# Designing a minibinder against Peptidase S26

A serine sits among the leucines, methionines and alanines of a mostly hydrophobic helix in the target, the conserved region of Peptidase S26 from Alphaproteobacteria. The 74-residue starting binder lays two helices against this helix, while its tail pairs with a target strand. All structures and binding effects described here come from computational prediction, with none measured at the bench.

Target sequence: MKIFPLMFLSCGALASTSFVHREPLVVWNASASVPIGLYAVQPIGDLAVTDLVVARPPAPLADWLTERHYLPKGAPLIKRVAALPGQKICRDGLAVSVDGIVMTQAREQDHADRPLPVWSGCFVLLPGEAFLLNWNEAASLDGRYFGAFPIEGVVGRAAPLWTREDD

Starting binder: SEFHDKVRKIFLILLLKFYKKAIEIIEEYERKNKENPSEEVEEEFERKMKKVEDAFLRAFLLYLFFPNIFEPAV

The predicted pose of the binder on its target:
């Protein structure tokens, strides 16, 4: 009878998964900020502008997103790299620019009429920072509200396995 | 993460269900074997227990792989 050894091993597996952290090989994107679908997580290598990345926000940002139900607790984000260290990021009113080129507009409120964060002025990305911006999606919650993102939070590059094109 | 907590809870619930079912099968066997020991009672027990063990092994293997390779993202 093998049921009791199997149950003992499964109790060990339950306990061990509470202490061992592994990053995913595959993610499902449910948000419209990039095409909804299934993505492979690849080693990041050297990041380049336009790379799509899977990233875990630092705790203050993660808590802010979770409190407003933008992000389930512990879930990663999928965003594009719009700028890398040495590049200049500015926000003037709602206009967000990279190296003087306006990329997108921020919104004042989200879809639930809650105010979105405001910053203004310019900064140059420091080593270990990236600017994550889905510039083609007006509703994306990204660097237009939160500024620089730590590269150490980047899990890997997202490569589409299957996606649904939204209108 | 919320996803991993949910998966862990589901697996715990399944573990408890399989354990409860295994106990029921053992108790049924002990009762039947005490009343009328036979090869048929023994074969029924082994068949029922193997079904539970096979189902549990499939759930255990799924729990080992799925949450370690897959995660929802936003």
């Amino acid at each position: 009878m093998k049921i009791f050894p199997l149950m003992f091993l499964s109790c060990g597996a339950l306990a061990s998964t509470s202490f061992v952290h592994r990053e995913p090989l595959v993610v499902w994107n449910a948000s419209a900020s990039v095409p909804i679908g299934l993505y492979a997580v690849q080693p990041i290598g050297d990041l380049a502008v336009t790379d799509l990345v899977v990233a875990r926000p630092p705790a203050p940002l993660a808590d802010w997103l979770t409190e407003r139900h933008y992000l389930p607790k512990g879930a990663p984000l999928i965003k594009r790299v719009a700028a890398l260290p040495g590049q200049k990021i500015c926000r003037d009113g709602l206009a967000v620019s990279v190296d003087g080129i306006v990329m997108t507009q921020a919104r004042e409120q989200d879809h639930a009429d809650r105010p979105l964060p405001v910053w203004s002025g310019c900064f140059v990305l420091l080593p270990g920072e990236a600017f994550l911006l889905n510039w083609n999606e007006a509703a994306s919650l990204d660097g237009r509200y939160f500024g620089a993102f730590p590269i150490e939070g980047v899990v890997g590059r997202a490569a589409p396995l299957w996606t649904r094109e939204d209108d | 993460s919320e996803f991993h907590d949910k998966v862990r809870k589901i697996f715990l619930i399944l573990l408890l269900k399989f354990y409860k079912k295994a106990i029921e099968i053992i108790e049924e066997y002990e009762r039947k074997n005490k009343e009328n020991p036979s090869e048929e009672v023994e074969e029924e027990f082994e068949r029922k227990m193997k079904k539970v063990e096979d189902a549990f092994l499939r759930a255990f293997l799924l729990y080992l792989f799925f949450p370690n390779i897959f995660e929802p993202a936003v």

Each candidate is made from, and compared with, the best design so far, called the reference. Changes are always to binder residues.

## 1. F56H

F56H is predicted to boost binding. In the binder's second helix, F56 rests against target L6, M7 and S10. Histidine keeps the first two contacts and hydrogen-bonds to S10, probably suiting this spot because it offers both a flat ring and a partner for the hydroxyl. This candidate becomes the reference.

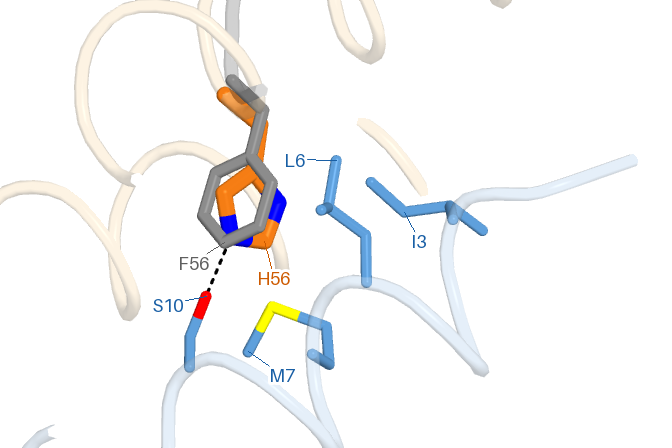
F56H beside target I3, L6, M7 and S10, with the old side chain in gray, the new one in orange and target residues in blue. These views use one predicted model apiece and draw its polar contacts as dashes; the text counts only contacts that most of the models share.

## 2. F11H/N68L/I69Y

For F11H/N68L/I69Y, the predicted effect is negative, so the reference stays. F11, in the binder's first helix, touches target S10 and L14, whereas histidine reaches only L14. Near the binder's tail, L68 and Y69 both gain contact with target R22. The loss at position 11 may outweigh those gains, though this candidate cannot separate them.

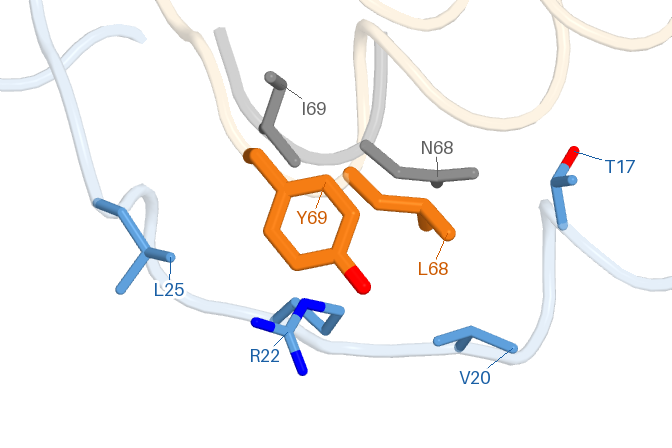
I69Y and N68L with target T17, V20, R22 and L25.

## 3. N68L

N68L alone is predicted to be harmless but no help, and is not kept. At the end of the binder's second helix, asparagine only grazes target T17 and E23, and leucine makes similarly faint contact with R22, E23 and P24.

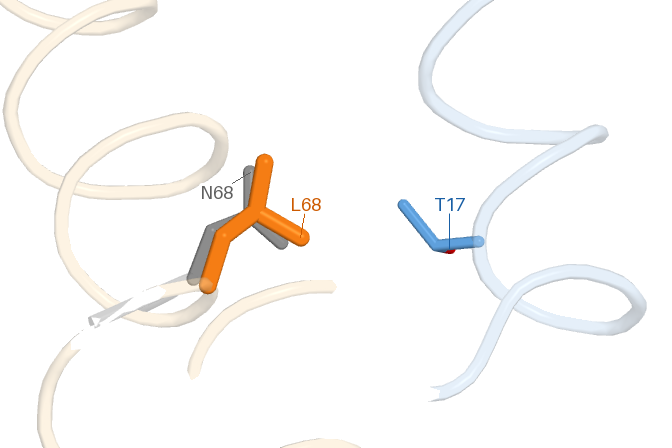
N68L beside target T17.

## 4. F11H

F11H alone is predicted to diminish binding sharply and is discarded. Histidine again holds target L14 but loses S10, and nearby binder residues L15, F60 and Y63 each lose a contact with the target helix. The larger, nonpolar phenyl ring probably fills this space better, while histidine brings polar atoms that find no hydrogen-bond partner on the target.

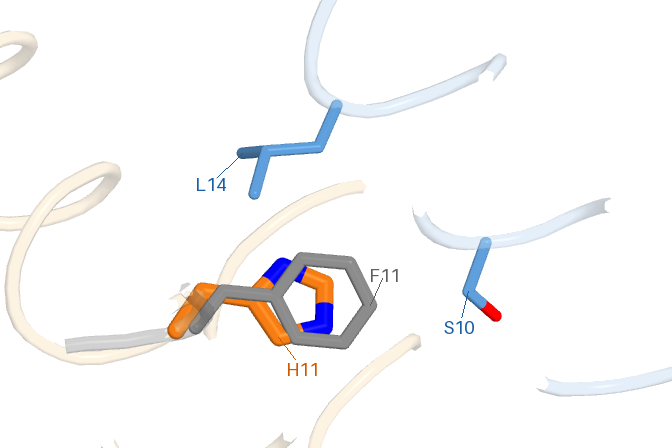
F11H with target S10 and L14.

## 5. F11H/L57T/I69Y

F11H/L57T/I69Y is predicted to destabilize the complex severely, leaving the reference in place. Beforehand, binder F11 touches target S10 and L14, binder L57 touches target L6, and binder I69 pairs with the backbone of target L25 and V26. The altered binder cannot be placed reliably, so its contacts are unknown. F11H is a likely contributor, given its effect alone.

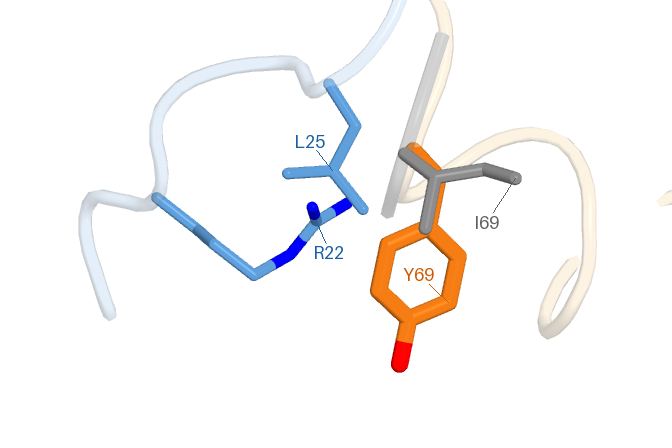
I69Y with target R22 and L25.

## 6. K50E/P67S

K50E/P67S is predicted to be helpful, and both changes are carried forward. Binder position 50 has no lasting target contact before or after, and S67 just brushes target T17, where proline made no consistent contact. Removing proline may relax the end of the second helix, but the contacts do little to explain the gain.

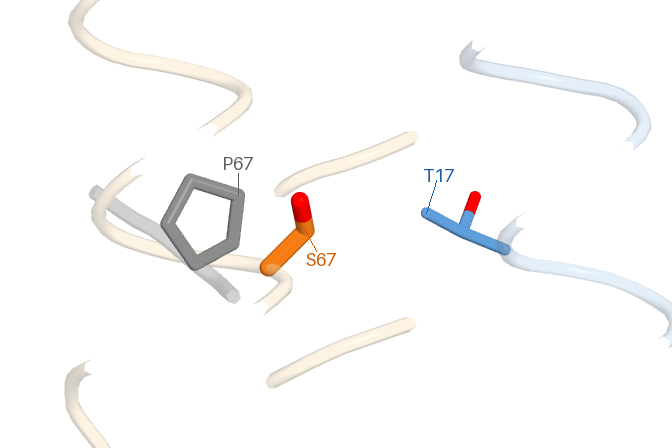
P67S beside target T17.

## 7. E53M/E71D

The predicted effect of E53M/E71D is negative, and neither change is kept. Binder E53 hydrogen-bonds to the backbone of target K2 and I3, at the start of the helix, where exposed amide groups suit a carboxylate. Methionine touches both residues but loses the bonds. In the binder's strand, D71 retains the backbone pairing and the salt bridge to target R56, making position 53 the likelier cause.

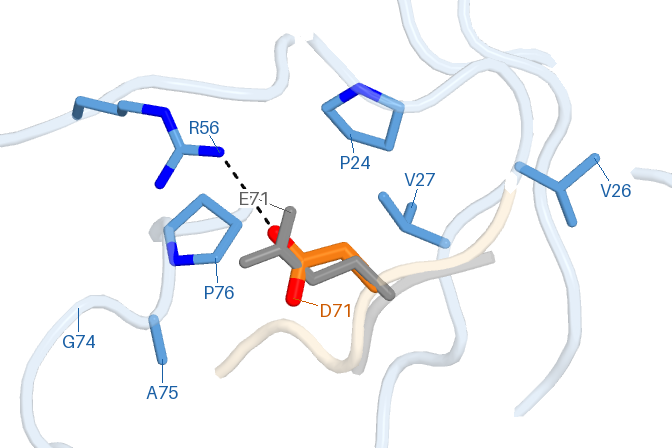
E71D with target P24, V26, V27, R56 and P76.

## 8. H4K/F11H/N68D

H4K/F11H/N68D is predicted to be very harmful and is dropped. Binder position 4 makes no regular target contact either way. D68 turns a loose approach into a salt bridge with target R22, but binder H11 once more loses target S10. The new charge pair apparently cannot make up for the missing phenylalanine.

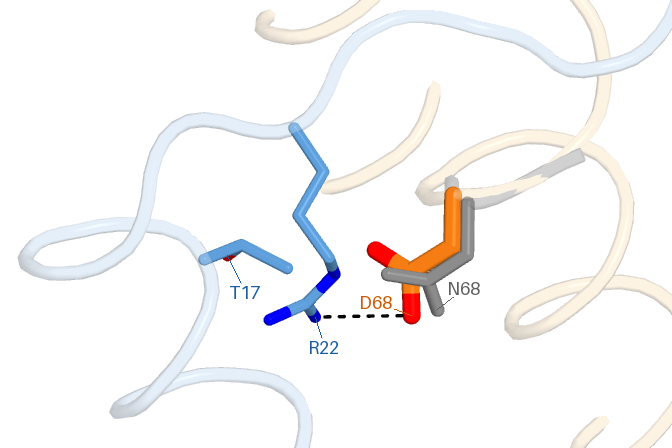
N68D with target T17 and R22.

## 9. H56N/S67K

H56N/S67K is predicted to diminish binding greatly, so the reference stands. Binder N56 still hydrogen-bonds to target S10 and touches L6, but no longer reaches M7. Binder K67 lies against target T17 more firmly than serine did. A hydrogen bond at position 56 may be insufficient without the packing, although the lysine could also be responsible.

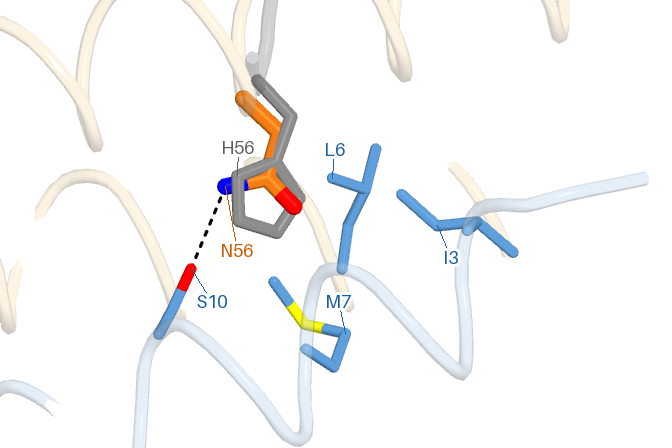
H56N with target I3, L6, M7 and S10.

## 10. F45Q/F60L/N68L

Together, F45Q/F60L/N68L are predicted to stabilize the complex, giving a new reference. Binder L68 now settles against target T17 and R22 and forms a backbone hydrogen bond to R22. The other changes lighten contact: position 45 with target M1, and position 60 with target L9 and S10. Since N68L alone made no difference earlier, its closer fit may depend on these partners or on binder S67. No single change can take the credit.

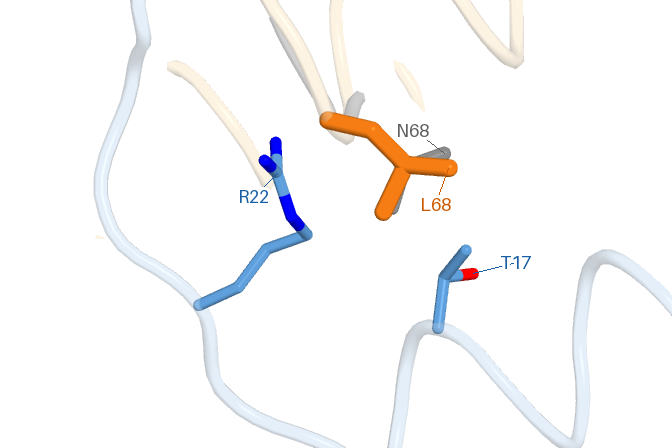
N68L with target T17 and R22.

## 11. K20Y/K51E/H56Q

The predicted effect of K20Y/K51E/H56Q is neutral, and the reference is unchanged. Binder positions 20 and 51 stay out of regular contact with the target. Like histidine, Q56 touches target L6 and M7 and hydrogen-bonds to S10, and it adds a bond to the L6 backbone. Being one carbon longer than asparagine may let glutamine both pack and bond.

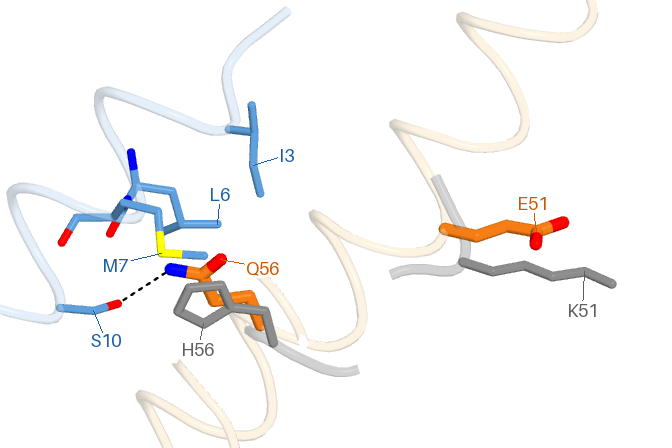
H56Q and K51E, with target I3, L6, M7 and S10.

## 12. H56F

The reversion H56F is predicted to be harmful, so histidine stays. Phenylalanine touches target L6 and S10, but gives up the S10 hydrogen bond and, here, the M7 contact. This agrees with candidate 1 and supports the inference that the target's serine is best met by a polar partner.

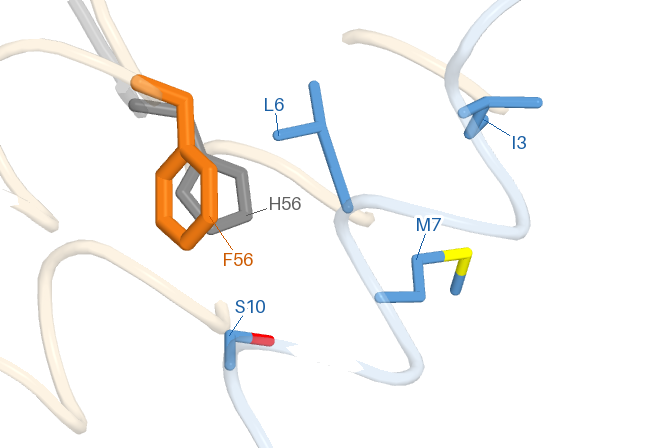
H56F with target I3, L6, M7 and S10.

## 13. E53D/F70S

E53D/F70S is predicted to destabilize the complex markedly and is not adopted. The shorter D53 bonds to the backbone of target K2 but no longer to I3. In the binder's strand, S70 touches target P24 and pairs with the V26 backbone, but the aromatic contact with target W28 disappears. Either loss could account for the result.

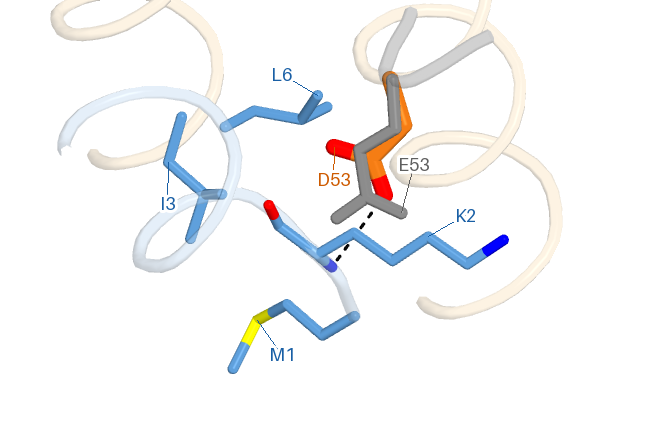
E53D with target M1, K2, I3 and L6.

## 14. S1N/V74Y

S1N/V74Y is predicted to leave binding about the same and is not carried forward. Binder N1 adds a hydrogen bond to the backbone of target G74, which serine only touched. Binder Y74 keeps valine's contact with target L71 and backbone bonds with P76 and I78, and also reaches A30, P72 and A75. These extra contacts at the binder's ends bring no evident benefit.

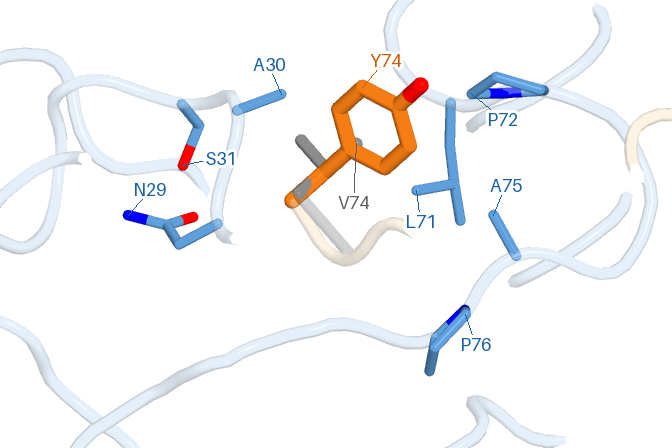
V74Y with target A30, L71, P72, A75 and P76.

## 15. Y63M/E71Y/A73Y

For Y63M/E71Y/A73Y, the predicted effect is strongly negative, and the reference is retained. Binder M63 keeps target A13 and L14 but loses tyrosine's packing and hydrogen bond with T17. Binder Y71 bonds to the backbone of target R22 but forfeits the R56 salt bridge. Binder Y73 trades target V27 for A75. Backbone bonds to target K73 and P76 also vanish, suggesting that the bulky rings disturb the fit against that loop, though no change is isolated.

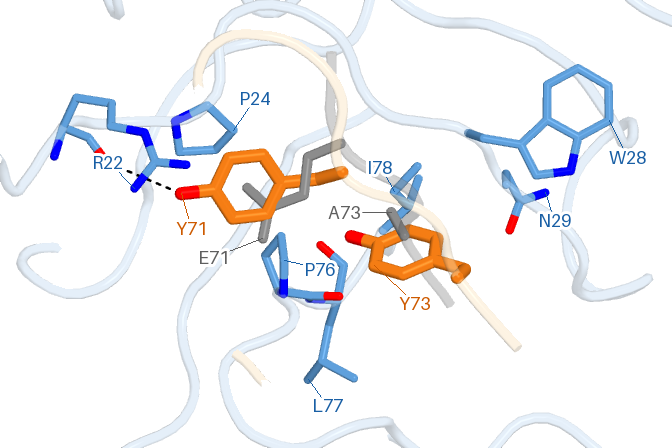
E71Y and A73Y with target R22, P24, W28 and P76.

## The final design

The best design is candidate 10, which carries F45Q/K50E/F56H/F60L/P67S/N68L. Together these changes are predicted to boost binding greatly over the start, and the interface is modelled with confidence.

Final binder: SEFHDKVRKIFLILLLKFYKKAIEIIEEYERKNKENPSEEVEEEQERKMEKVEDAHLRALLLYLFFSLIFEPAV

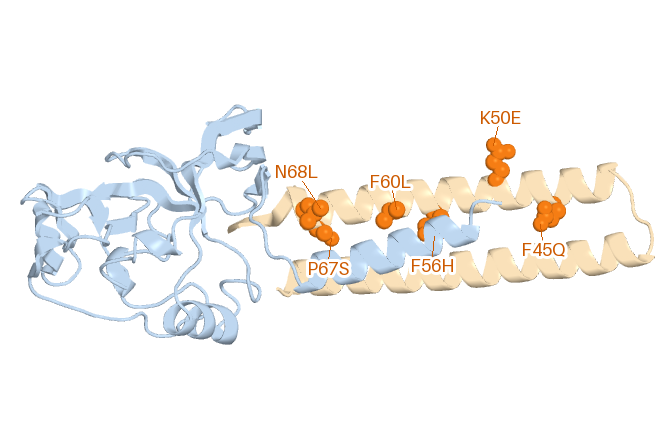
The whole final complex, with the target in pale blue, the binder in pale orange and side chains that differ from the start as orange spheres.

## What this target wants

Along the target helix, the predictions most clearly favor phenylalanine at binder position 11, against target S10 and L14, and a side chain at position 56 that bonds to target S10 while covering L6 and M7. Histidine does this, and glutamine appears able to substitute. Evidence from combined changes also favors binder E53 to cap the target helix and binder Y63 to bond with target T17. Binder S67 and L68 fit beside that threonine, though neither is shown to help alone.

Along the target strand and neighbouring loop, the favored designs keep backbone pairing through binder positions 69, 71, 73 and 74. They place aromatic F70 against target W28, an acidic residue at 71 near target R56, and a small residue at 73.

The predictions argue against histidine at binder position 11 and phenylalanine at 56. Less certainly, they disfavor shortening the side chains at 53 or 56, removing the carboxylate at 53 or the rings at 63 and 70, and crowding the strand with tyrosines at 71 and 73.